The target is the crossover junction endodeoxyribonuclease RuvC.

Target sequence: MLGSVVKVLGIDPGLSATGFGLIDGDLKVLDYGVVKTRKGDLGERLSKIYDAVEGLLETHRPTWAVLESVIYHKNVNSALLLGAARGVTLLALHRKKVRIAEFSPTAVKLAVTGNGRASKGQVAYMVKRIFGLEESDLQDHITDALAVALTLVLKGNDLLA

Starting minibinder sequence: NAEKYLKLLEEKRRELFEQGSKFGDGDPFAKMSPEERAEARRKAEELREAFRLAREELEKEAQ

Modelled complex:
């Protein structure tokens, strides 16, 4: 059975909080958490995110990393900060030669719930049930990261060879 | 042929989603009785089994 050999790292980038979730091809959760940064120097905050992602890659050696695609933001400053956090995440992934997949928010919702217009709470419900994490007080960044990892596992046998 | 198990997976995903949706928007688990939580766990187990069966069939087809 080859499913448990494949490890998929979902990442939900954010300057203040970057969520991550690691699952295998049999839907087993191997690790999850949040990297938090406090207000202060942007370069120091981005370095912390980069170092944390690099550490996860060195520790877990995932086959794939998965992120949600960026969609239009009304707030330019929020978009720029998200873009910076996302950029250092992508840089770490590229430098460690991890394969990268991206899915739209609608694709993630559709794969996880069957409803492309599902609410954040509905996605979190499904993630917690599917992974048996109902007793955990999970932050949204963690369930979002697990959701995007789950999307890859549910959608493609080509990615689990 | 993995198609029957992929359809089963879709069915089990729908059933789990619908069970949660009866309690409104958001994450309903805290609002569930112990019996409703057990039902959600059973549906999640069925979903995981459907996934496992679909995966096994796809791996056979790839060999």
């Amino acid at each position: 059975m080859l499913g448990s050999v494949v490890k998929v790292l979902g990442i939900d980038p954010g300057l203040s909080a970057t969520g991550f979730g690691l699952i295998d091809g049999d839907l087993k959760v191997l690790d999850y958490g949040v990297v938090k940064t406090r207000k202060g120097d942007l370069g120091e905050r981005l370095s912390k995110i980069y170092d944390a992602v690099e550490g996860l890659l060195e520790t877990h050696r995932p086959t794939w990393a998965v992120l949600e695609s960026v969609i239009y933001h009304k707030n330019v400053n929020s978009a720029l900060l998200l873009g910076a956090a996302r950029g250092v995440t992508l840089l770490a992934l590229h430098r460690k030669k991890v394969r990268i997949a991206e899915f739209s928010p609608t694709a993630v919702k559709l794969a996880v719930t069957g409803n492309g217009r599902a609410s954040k709470g509905q996605v979190a419900y499904m993630v917690k049930r599917i992974f048996g994490l109902e007793e955990s007080d999970l932050q949204d960044h963690i369930t979002d990261a697990l959701a995007v990892a789950l999307t890859l596992v549910l959608k493609g046998n080509d990615l689990l060879a | 042929n993995a198609e029957k198990y992929l359809k089963l997976l879709e069915e089990k995903r729908r059933e789990l989603f619908e069970q949660g949706s009866k309690f409104g928007d958001g994450d309903p688990f805290a609002k569930m009785s112990p019996e409703e939580r057990a039902e959600a766990r059973r549906k999640a187990e069925e979903l995981r089994e459907a996934f496992r069966l679909a995966r096994e069939e796809l791996e056979k087809e790839a060999q």

Every structure and binding outcome here comes from computation, and none has been measured.

## Design 1: Leu16Phe

Leu16Phe yields a binder predicted to grip the target far less firmly than the incumbent, which is the starting sequence. Leu16, in the binder's first helix, rests against target Tyr125, Met126 and Arg129. With phenylalanine there, the binder cannot be placed reliably. Both side chains are hydrophobic, so the likely difficulty is fitting a rigid ring into a space that suits leucine.

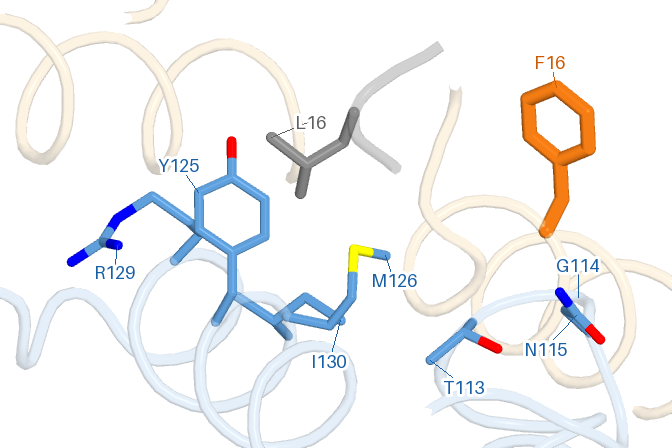
Leu16Phe overlaid on the earlier pose near target Tyr125, Met126 and Arg129, with the old side chain gray, the new one orange and target residues blue. Throughout, dashed lines are the polar contacts of just the one model drawn; only those that persist from model to model count as bonds in the text.

## Design 2: Leu16Tyr

Following Leu16Tyr, the target is expected to be bound far worse than by the incumbent. No dependable complex emerges. Tyrosine offers a hydroxyl that might hydrogen-bond, but it brings the same ring as phenylalanine, which again suggests limited room beside target Met126. Leucine stays.

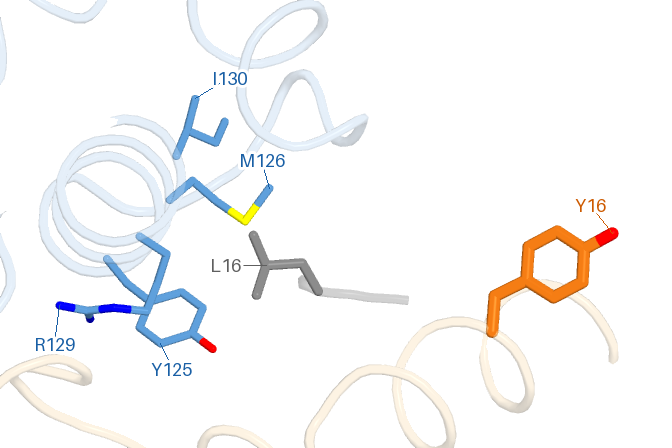
Leu16Tyr overlaid on the earlier pose, with target Tyr125, Met126, Arg129 and Ile130.

## Design 3: Arg55Lys

In the Arg55Lys variant, predicted recognition of the target improves over the incumbent. Arg55, in the binder's second helix, only grazes target Gly3, Gly25 and Asn157. Lysine hydrogen-bonds to the backbone of target Gly25 and forms a salt bridge with target Asp26. The charge is unchanged, so the gain probably comes from placing it better.

Elsewhere, binder Arg13 reaches target Leu160, and binder Phe29 trades target Glu134 for Tyr125. This design becomes the incumbent.

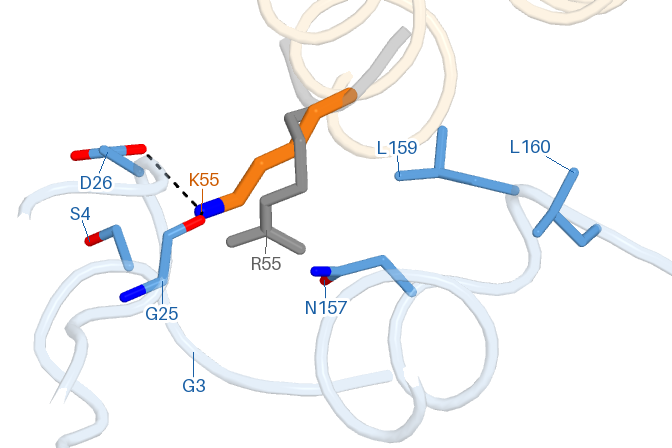
Arg55Lys beside target Gly3, Gly25, Asp26 and Asn157.

## Design 4: Phe29Trp

When you put Phe29Trp into the binder, predicted affinity roughly holds. In the loop between the binder's helices, Phe29 lies against target Tyr125 and Arg129. Tryptophan keeps Arg129 but exchanges Tyr125 for Glu134, while binder Arg41 gains a salt bridge with target Glu135. The site seems to accept either ring, and the incumbent is unchanged.

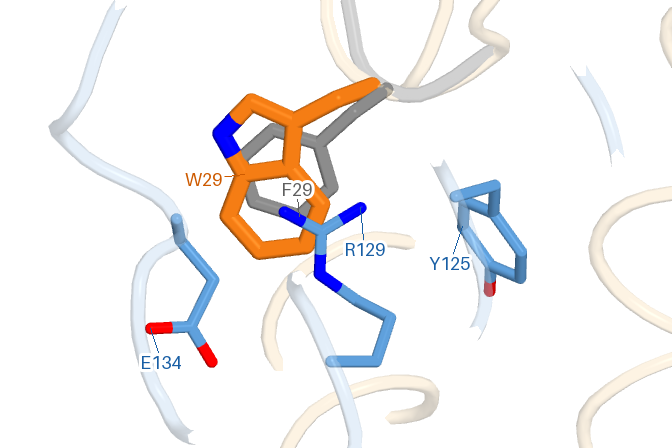
Phe29Trp with target Tyr125, Arg129 and Glu134.

## Design 5: Arg48Tyr

For Arg48Tyr, the computed affinity is a steep decline from the incumbent. From the second helix, binder Arg48 hydrogen-bonds to the backbone of target Arg129 and Ile130. Arginine's long, flexible side chain ends in several hydrogen-bond donors, well suited to backbone carbonyls. Tyrosine probably cannot reproduce that arrangement, and the variant has no trustworthy placement. Arginine stays.

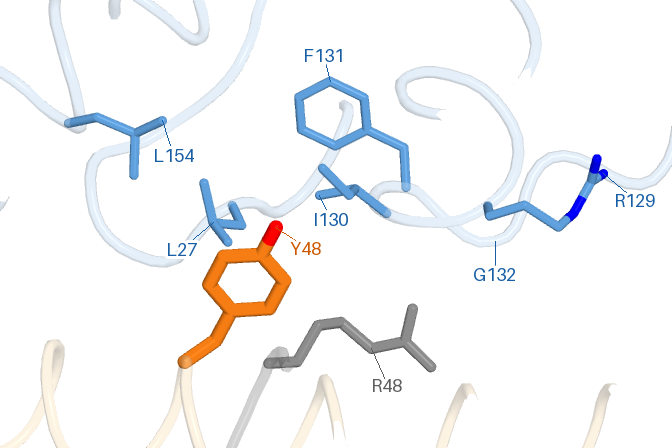
Arg48Tyr overlaid on the earlier pose, near target Arg129, Ile130 and Gly132.

## Design 6: Leu6Met + Leu16Val + Phe17Leu + Gln19Pro

The binder with Leu6Met + Leu16Val + Phe17Leu + Gln19Pro is a far weaker predicted hit than the incumbent, and is dropped. Its position on the target is unresolved. All these swaps fall in the first helix, where Leu6 meets target Leu159, Phe17 covers target Thr113, Asn115, Gln122 and Met126, and Gln19 brushes target Tyr125. Smaller residues at 16 and 17 could leave gaps, and proline could kink the helix, but their effects cannot be separated.

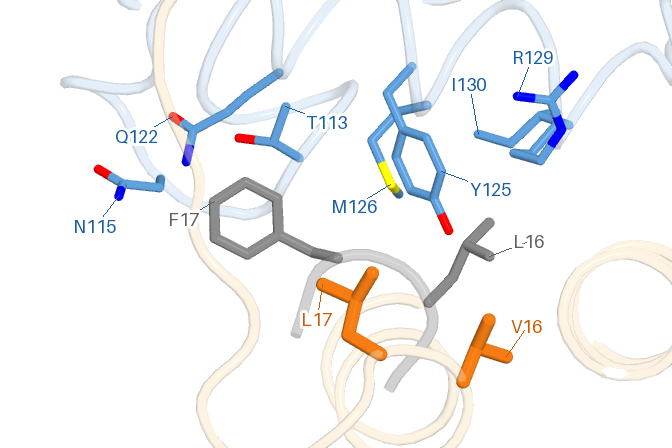
Phe17Leu and Leu16Val overlaid on the earlier pose, with target Thr113, Gln122, Tyr125 and Met126.

## Design 7: Asn1Ser + Leu6Val + Asp25Gly + Phe29Trp

Asn1Ser + Leu6Val + Asp25Gly + Phe29Trp yields a binder predicted to grip the target more firmly than the incumbent. Binder positions 1 and 25, both outside the helices, make no lasting target contact before or after. Val6 retains leucine's contact with target Leu159, and Trp29 again exchanges target Tyr125 for Glu134.

Phe29Trp alone is about neutral, and the contacts do not explain the gain. Glycine might ease the loop's conformation, but no swap can be credited individually. All four carry forward in the new incumbent.

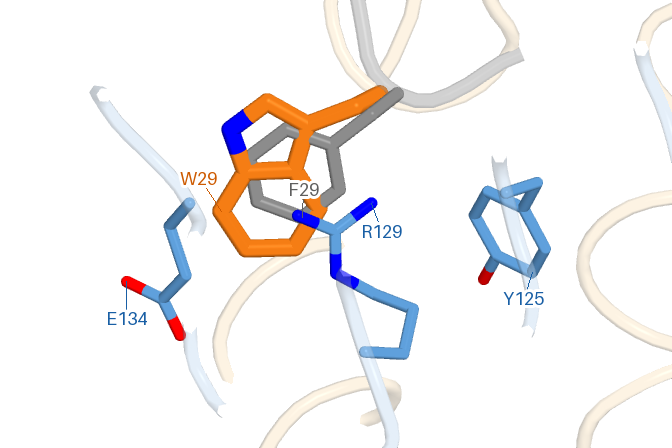
Phe29Trp in the combined variant, beside target Tyr125, Arg129 and Glu134.

## Design 8: Leu16Phe

Following Leu16Phe in this new background, the target is expected to be bound far worse than by the incumbent. The binder shifts, and Phe16 finds no stable partner in place of target Tyr125, Met126 and Arg129. Binder Arg13 loses target Val112, and binder Arg41 loses its salt bridge with target Glu134. A poor fit at one position can apparently unsettle distant contacts. Leucine stays.

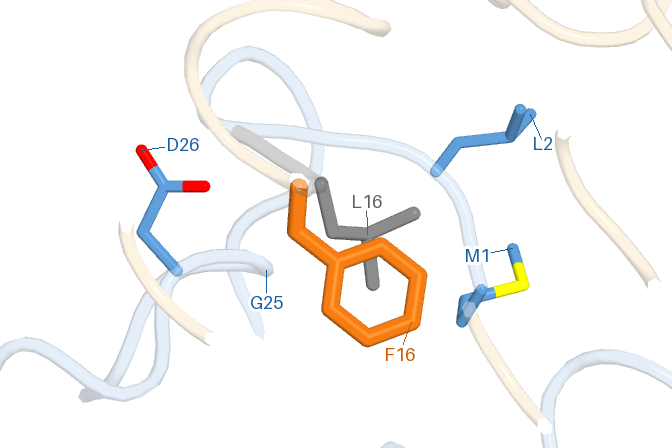
Leu16Phe with the old binder overlaid on the new pose, showing target Met1, Leu2, Gly25 and Asp26.

## Design 9: Met32Ser

In the Met32Ser variant, predicted recognition is poorer than in the incumbent. Met32 reaches from the binder's loop to target Tyr125, whereas the short, polar serine makes no lasting contact. The backbones of binder Leu16 and Gly20 gain hydrogen bonds to that tyrosine, and binder Asp27 forms a salt bridge with target Lys128. These additions apparently fail to replace methionine's nonpolar cover over the ring, so methionine stays.

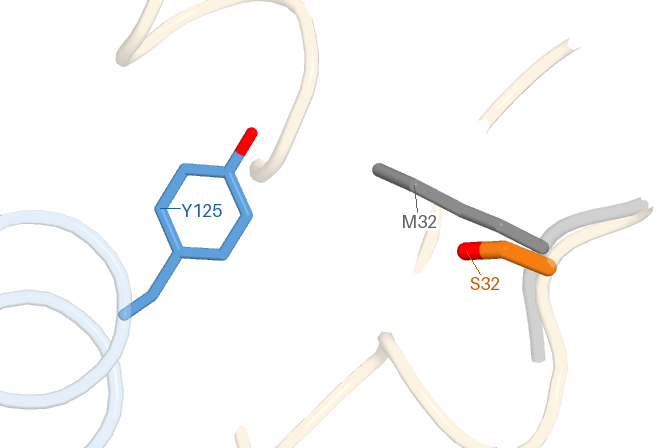
Met32Ser next to target Tyr125.

## Design 10: Phe17Ser + Gly20Phe + Ala54Ile + Lys55His

When you put Phe17Ser + Gly20Phe + Ala54Ile + Lys55His into the binder, predicted affinity falls sharply, and the incumbent stands. Several contacts look attractive. Ser17 hydrogen-bonds to target Gln122 and the Thr113 backbone, Phe20 spreads over target Gly121, Gln122 and Tyr125, and Ile54 meets target Leu159 more fully than alanine does.

However, position 17 loses its broad aromatic face, and His55 rests against target Gly3, giving up lysine's bonds to Gly25 and Asp26. Binder Leu16 trades its packing against target Tyr125 for a backbone hydrogen bond, and binder Arg41 loses its salt bridge to target Glu134. The losses plausibly outweigh the gains, though no single swap can be blamed.

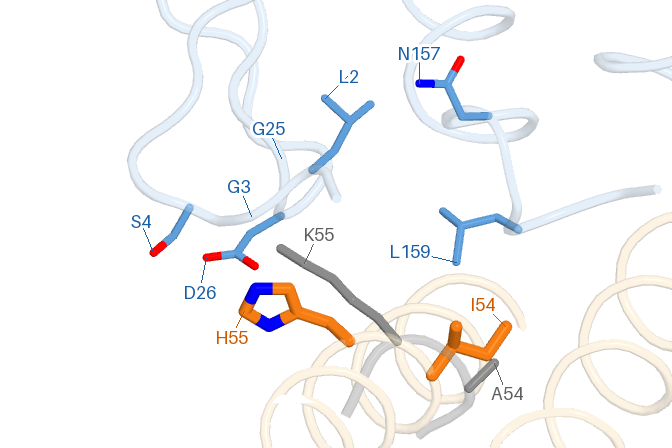
Lys55His and Ala54Ile with target Gly3, Gly25, Asp26 and Leu159.

## Design 11: Leu9Gln + Arg13Gln + Leu16Phe + Gly20Ala

For Leu9Gln + Arg13Gln + Leu16Phe + Gly20Ala, the computed affinity is far below the incumbent's, and the set is discarded. No binding geometry is convincing. In the incumbent's first helix, Leu9 touches target Leu159, while Arg13 hydrogen-bonds to the backbone of target Leu110 and Ala111 and lies along Val112, Thr113 and Gly114. Glutamines could weaken both sites, but Leu16Phe is already very damaging alone, so we learn little about its companions.

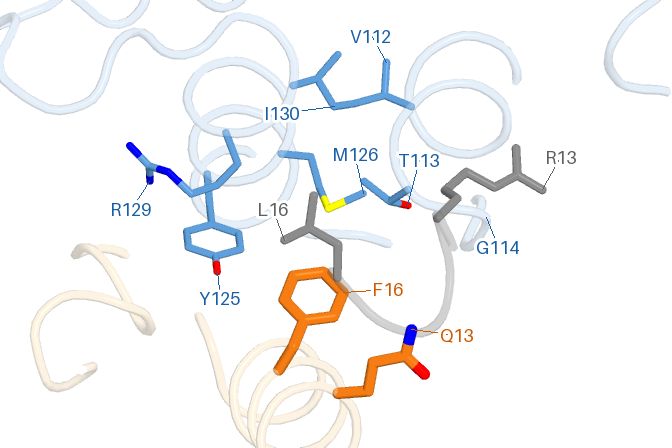
Arg13Gln and Leu16Phe overlaid on the earlier pose, near target Val112, Thr113, Tyr125 and Met126.

## Design 12: Arg13Met + Phe17Ala + Trp29His + Lys55Val

The binder with Arg13Met + Phe17Ala + Trp29His + Lys55Val is a much weaker predicted hit than the incumbent. It cannot be positioned with any certainty and is set aside. Methionine and valine lack the side-chain donors that binder Arg13 and Lys55 offer the target backbone. Alanine removes the ring beside target Met126, and histidine presents less surface to target Arg129. Any of these could contribute.

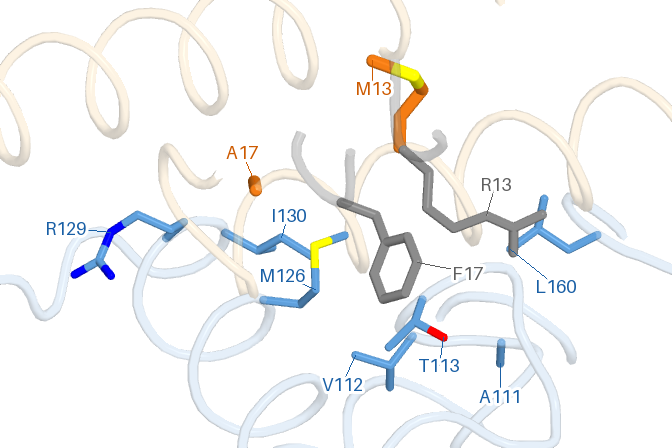
Arg13Met and Phe17Ala overlaid on the earlier pose, with target Ala111, Val112, Thr113 and Met126.

## Design 13: Leu16Phe + Trp29Phe + Phe51Asp + Lys55Arg

Leu16Phe + Trp29Phe + Phe51Asp + Lys55Arg yields a binder predicted to grip far less firmly than the incumbent, which remains. The modelled complex is unreliable. Phe51, in the binder's second helix, normally contacts target Gly25, Asp26, Leu27, Val153, Leu154 and Leu159. Aspartate would put a negative charge on this largely hydrophobic patch, near an acidic residue. That looks unfavorable, but the result is confounded by Leu16Phe and the reversions at 29 and 55.

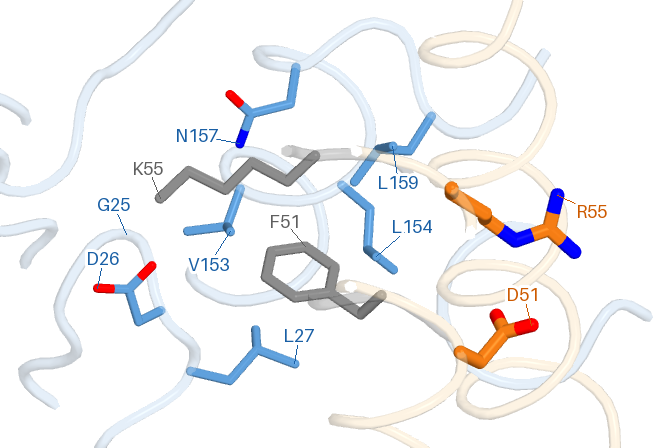
Phe51Asp and Lys55Arg overlaid on the earlier pose, near target Asp26, Leu27, Val153 and Leu154.

## Design 14: Val6Tyr + Leu16Tyr + Gly20Met + Pro28Phe

Following Val6Tyr + Leu16Tyr + Gly20Met + Pro28Phe, the target is expected to be bound much worse than by the incumbent. No clear docking emerges, and nothing carries forward. Every swap adds bulk: position 6 faces target Leu159, and the others surround target Tyr125, which binder Pro28 contacts from the loop. Crowding is plausible, although Leu16Tyr may be enough to explain the decline.

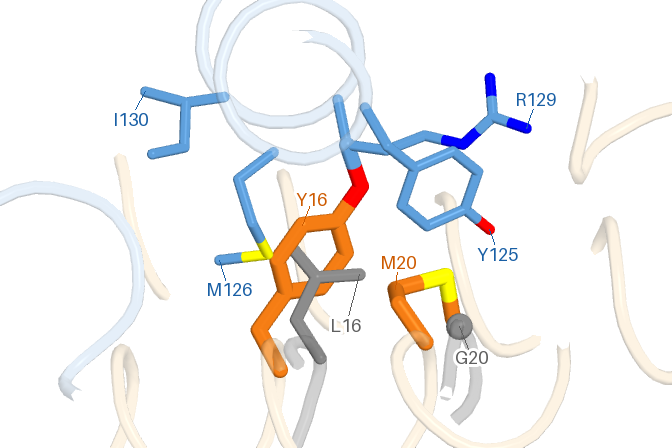
Leu16Tyr and Gly20Met with target Tyr125, Met126, Arg129 and Ile130.

## Design 15: Arg13Lys + Phe17Trp + Arg48Ala + Phe51Tyr

In the Arg13Lys + Phe17Trp + Arg48Ala + Phe51Tyr variant, predicted recognition is far poorer than in the incumbent, so it is dropped. Its placement is uncertain. Three swaps look conservative, yet lysine changes the donor geometry, tryptophan needs more room near target Met126, and tyrosine brings a hydroxyl to the patch around target Val153. Alanine also removes the side chain that bonds to the backbone of target Arg129 and Ile130. Which matters most is unknown.

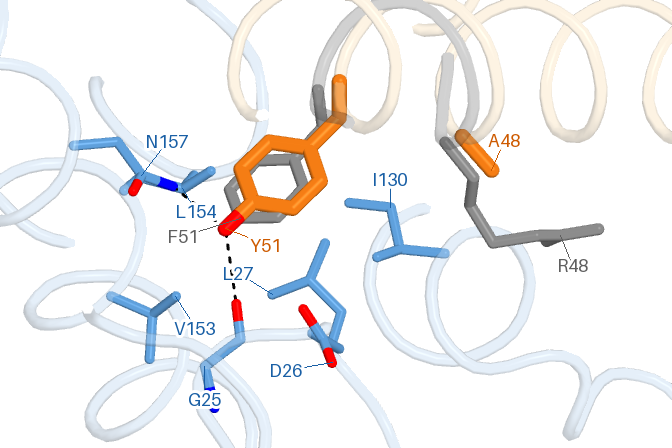
Phe51Tyr and Arg48Ala with target Leu27, Ile130, Val153 and Leu154.

## Design 16: Val6Phe + Phe17Ser + Ala44Gly + Arg48Met

When you put Val6Phe + Phe17Ser + Ala44Gly + Arg48Met into the binder, predicted affinity drops steeply, and the incumbent is kept. No credible arrangement is found. Glycine removes the methyl group touching target Arg129 and may loosen the second helix, while methionine cannot supply binder Arg48's hydrogen bonds. The first helix also gains a ring at 6 and loses one at 17, leaving several possible causes.

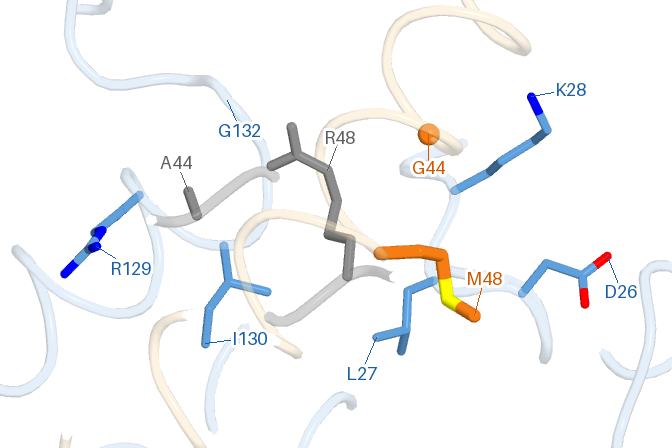
Arg48Met and Ala44Gly near target Arg129, Ile130 and Gly132.

## Design 17: Ser21Asp

For Ser21Asp, the computed affinity shows little departure from the incumbent. Ser21, in the binder's first helix, only skims target Gln122. Aspartate hydrogen-bonds to it, while binder Phe17 loses contact with target Asn115. The changes may offset each other, or the new bond may merely replace one to water. The swap is not adopted.

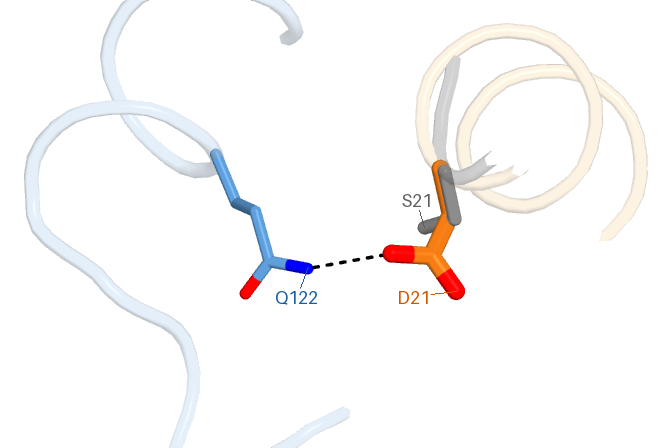
Ser21Asp beside target Gln122.

## Design 18: Leu9Asn

The binder with Leu9Asn is a far weaker predicted hit than the incumbent. Leu9 makes a hydrophobic contact with target Leu159, which the polar asparagine hardly reaches. The binder moves, and its Arg13 loses the hydrogen bonds to the backbone of target Leu110 and Ala111, along with its contact with Val112. Leucine therefore seems to help hold the first helix where that arginine can work, and it stays.

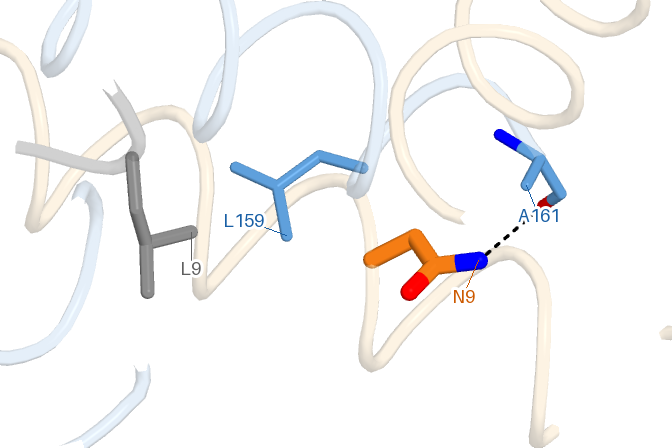
Leu9Asn with the old binder overlaid on the new pose, showing target Leu159 and Ala161.

## Design 19: Phe17Tyr + Pro28Val + Ala44Glu + Phe51Ile

Phe17Tyr + Pro28Val + Ala44Glu + Phe51Ile yields a binder predicted to grip much less firmly than the incumbent, and it is not kept. The model leaves its binding mode in doubt. Tyrosine adds a hydroxyl near target Met126, valine removes proline's constraint on the loop, and isoleucine offers less surface to the patch around target Val153. Glutamate could pair with target Arg129 but may not fit where alanine sits. These explanations remain untested individually.

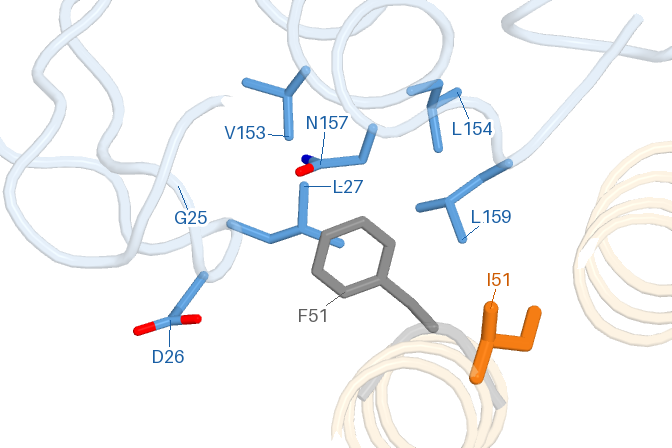
Phe51Ile overlaid on the earlier pose, with target Leu27, Val153, Leu154 and Leu159.

## The resulting binder

The best design overall is design 7, which carries Asn1Ser + Leu6Val + Asp25Gly + Phe29Trp + Arg55Lys. It is predicted to bind better than the starting sequence, with a confidently modelled interface.

Final sequence: SAEKYVKLLEEKRRELFEQGSKFGGGDPWAKMSPEERAEARRKAEELREAFRLAKEELEKEAQ

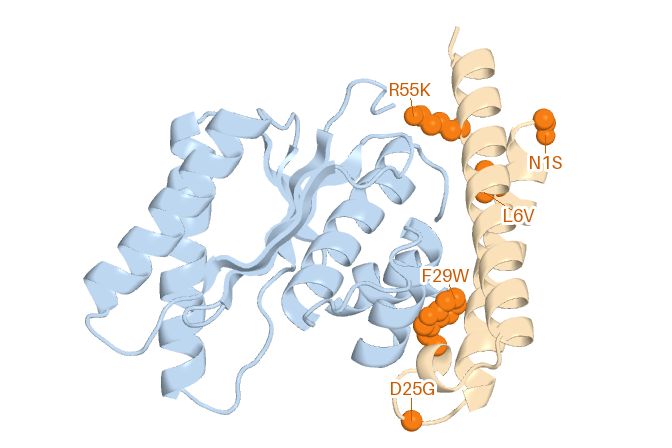
The whole final complex, with the target pale blue, the binder pale orange and side chains that differ from the start shown as orange spheres.

## What this target wants

The predictions favor well-fitted hydrophobic side chains. Single swaps support binder Leu16 against target Tyr125, Met126 and Arg129, binder Leu9 against target Leu159, and binder Met32 over target Tyr125. Binder Phe17 and Phe51 cover broad patches and look worth keeping, though they are only ever changed alongside other residues. Position 29 accepts phenylalanine or tryptophan.

The favored polar contacts come from long, positively charged side chains. Binder Arg48 reaches the backbone of target Arg129 and Ile130, and binder Lys55 engages target Gly25 and Asp26 more effectively than arginine. Binder Arg13 bonds to the backbone of target Leu110 and Ala111, although no single swap tests its importance.

The predictions argue against phenylalanine or tyrosine at binder position 16, tyrosine at 48, and short polar residues at 9 or 32. They also discourage giving up established nonpolar contacts for extra hydrogen bonds, which here accompany unchanged or weaker modelled binding as well as stronger.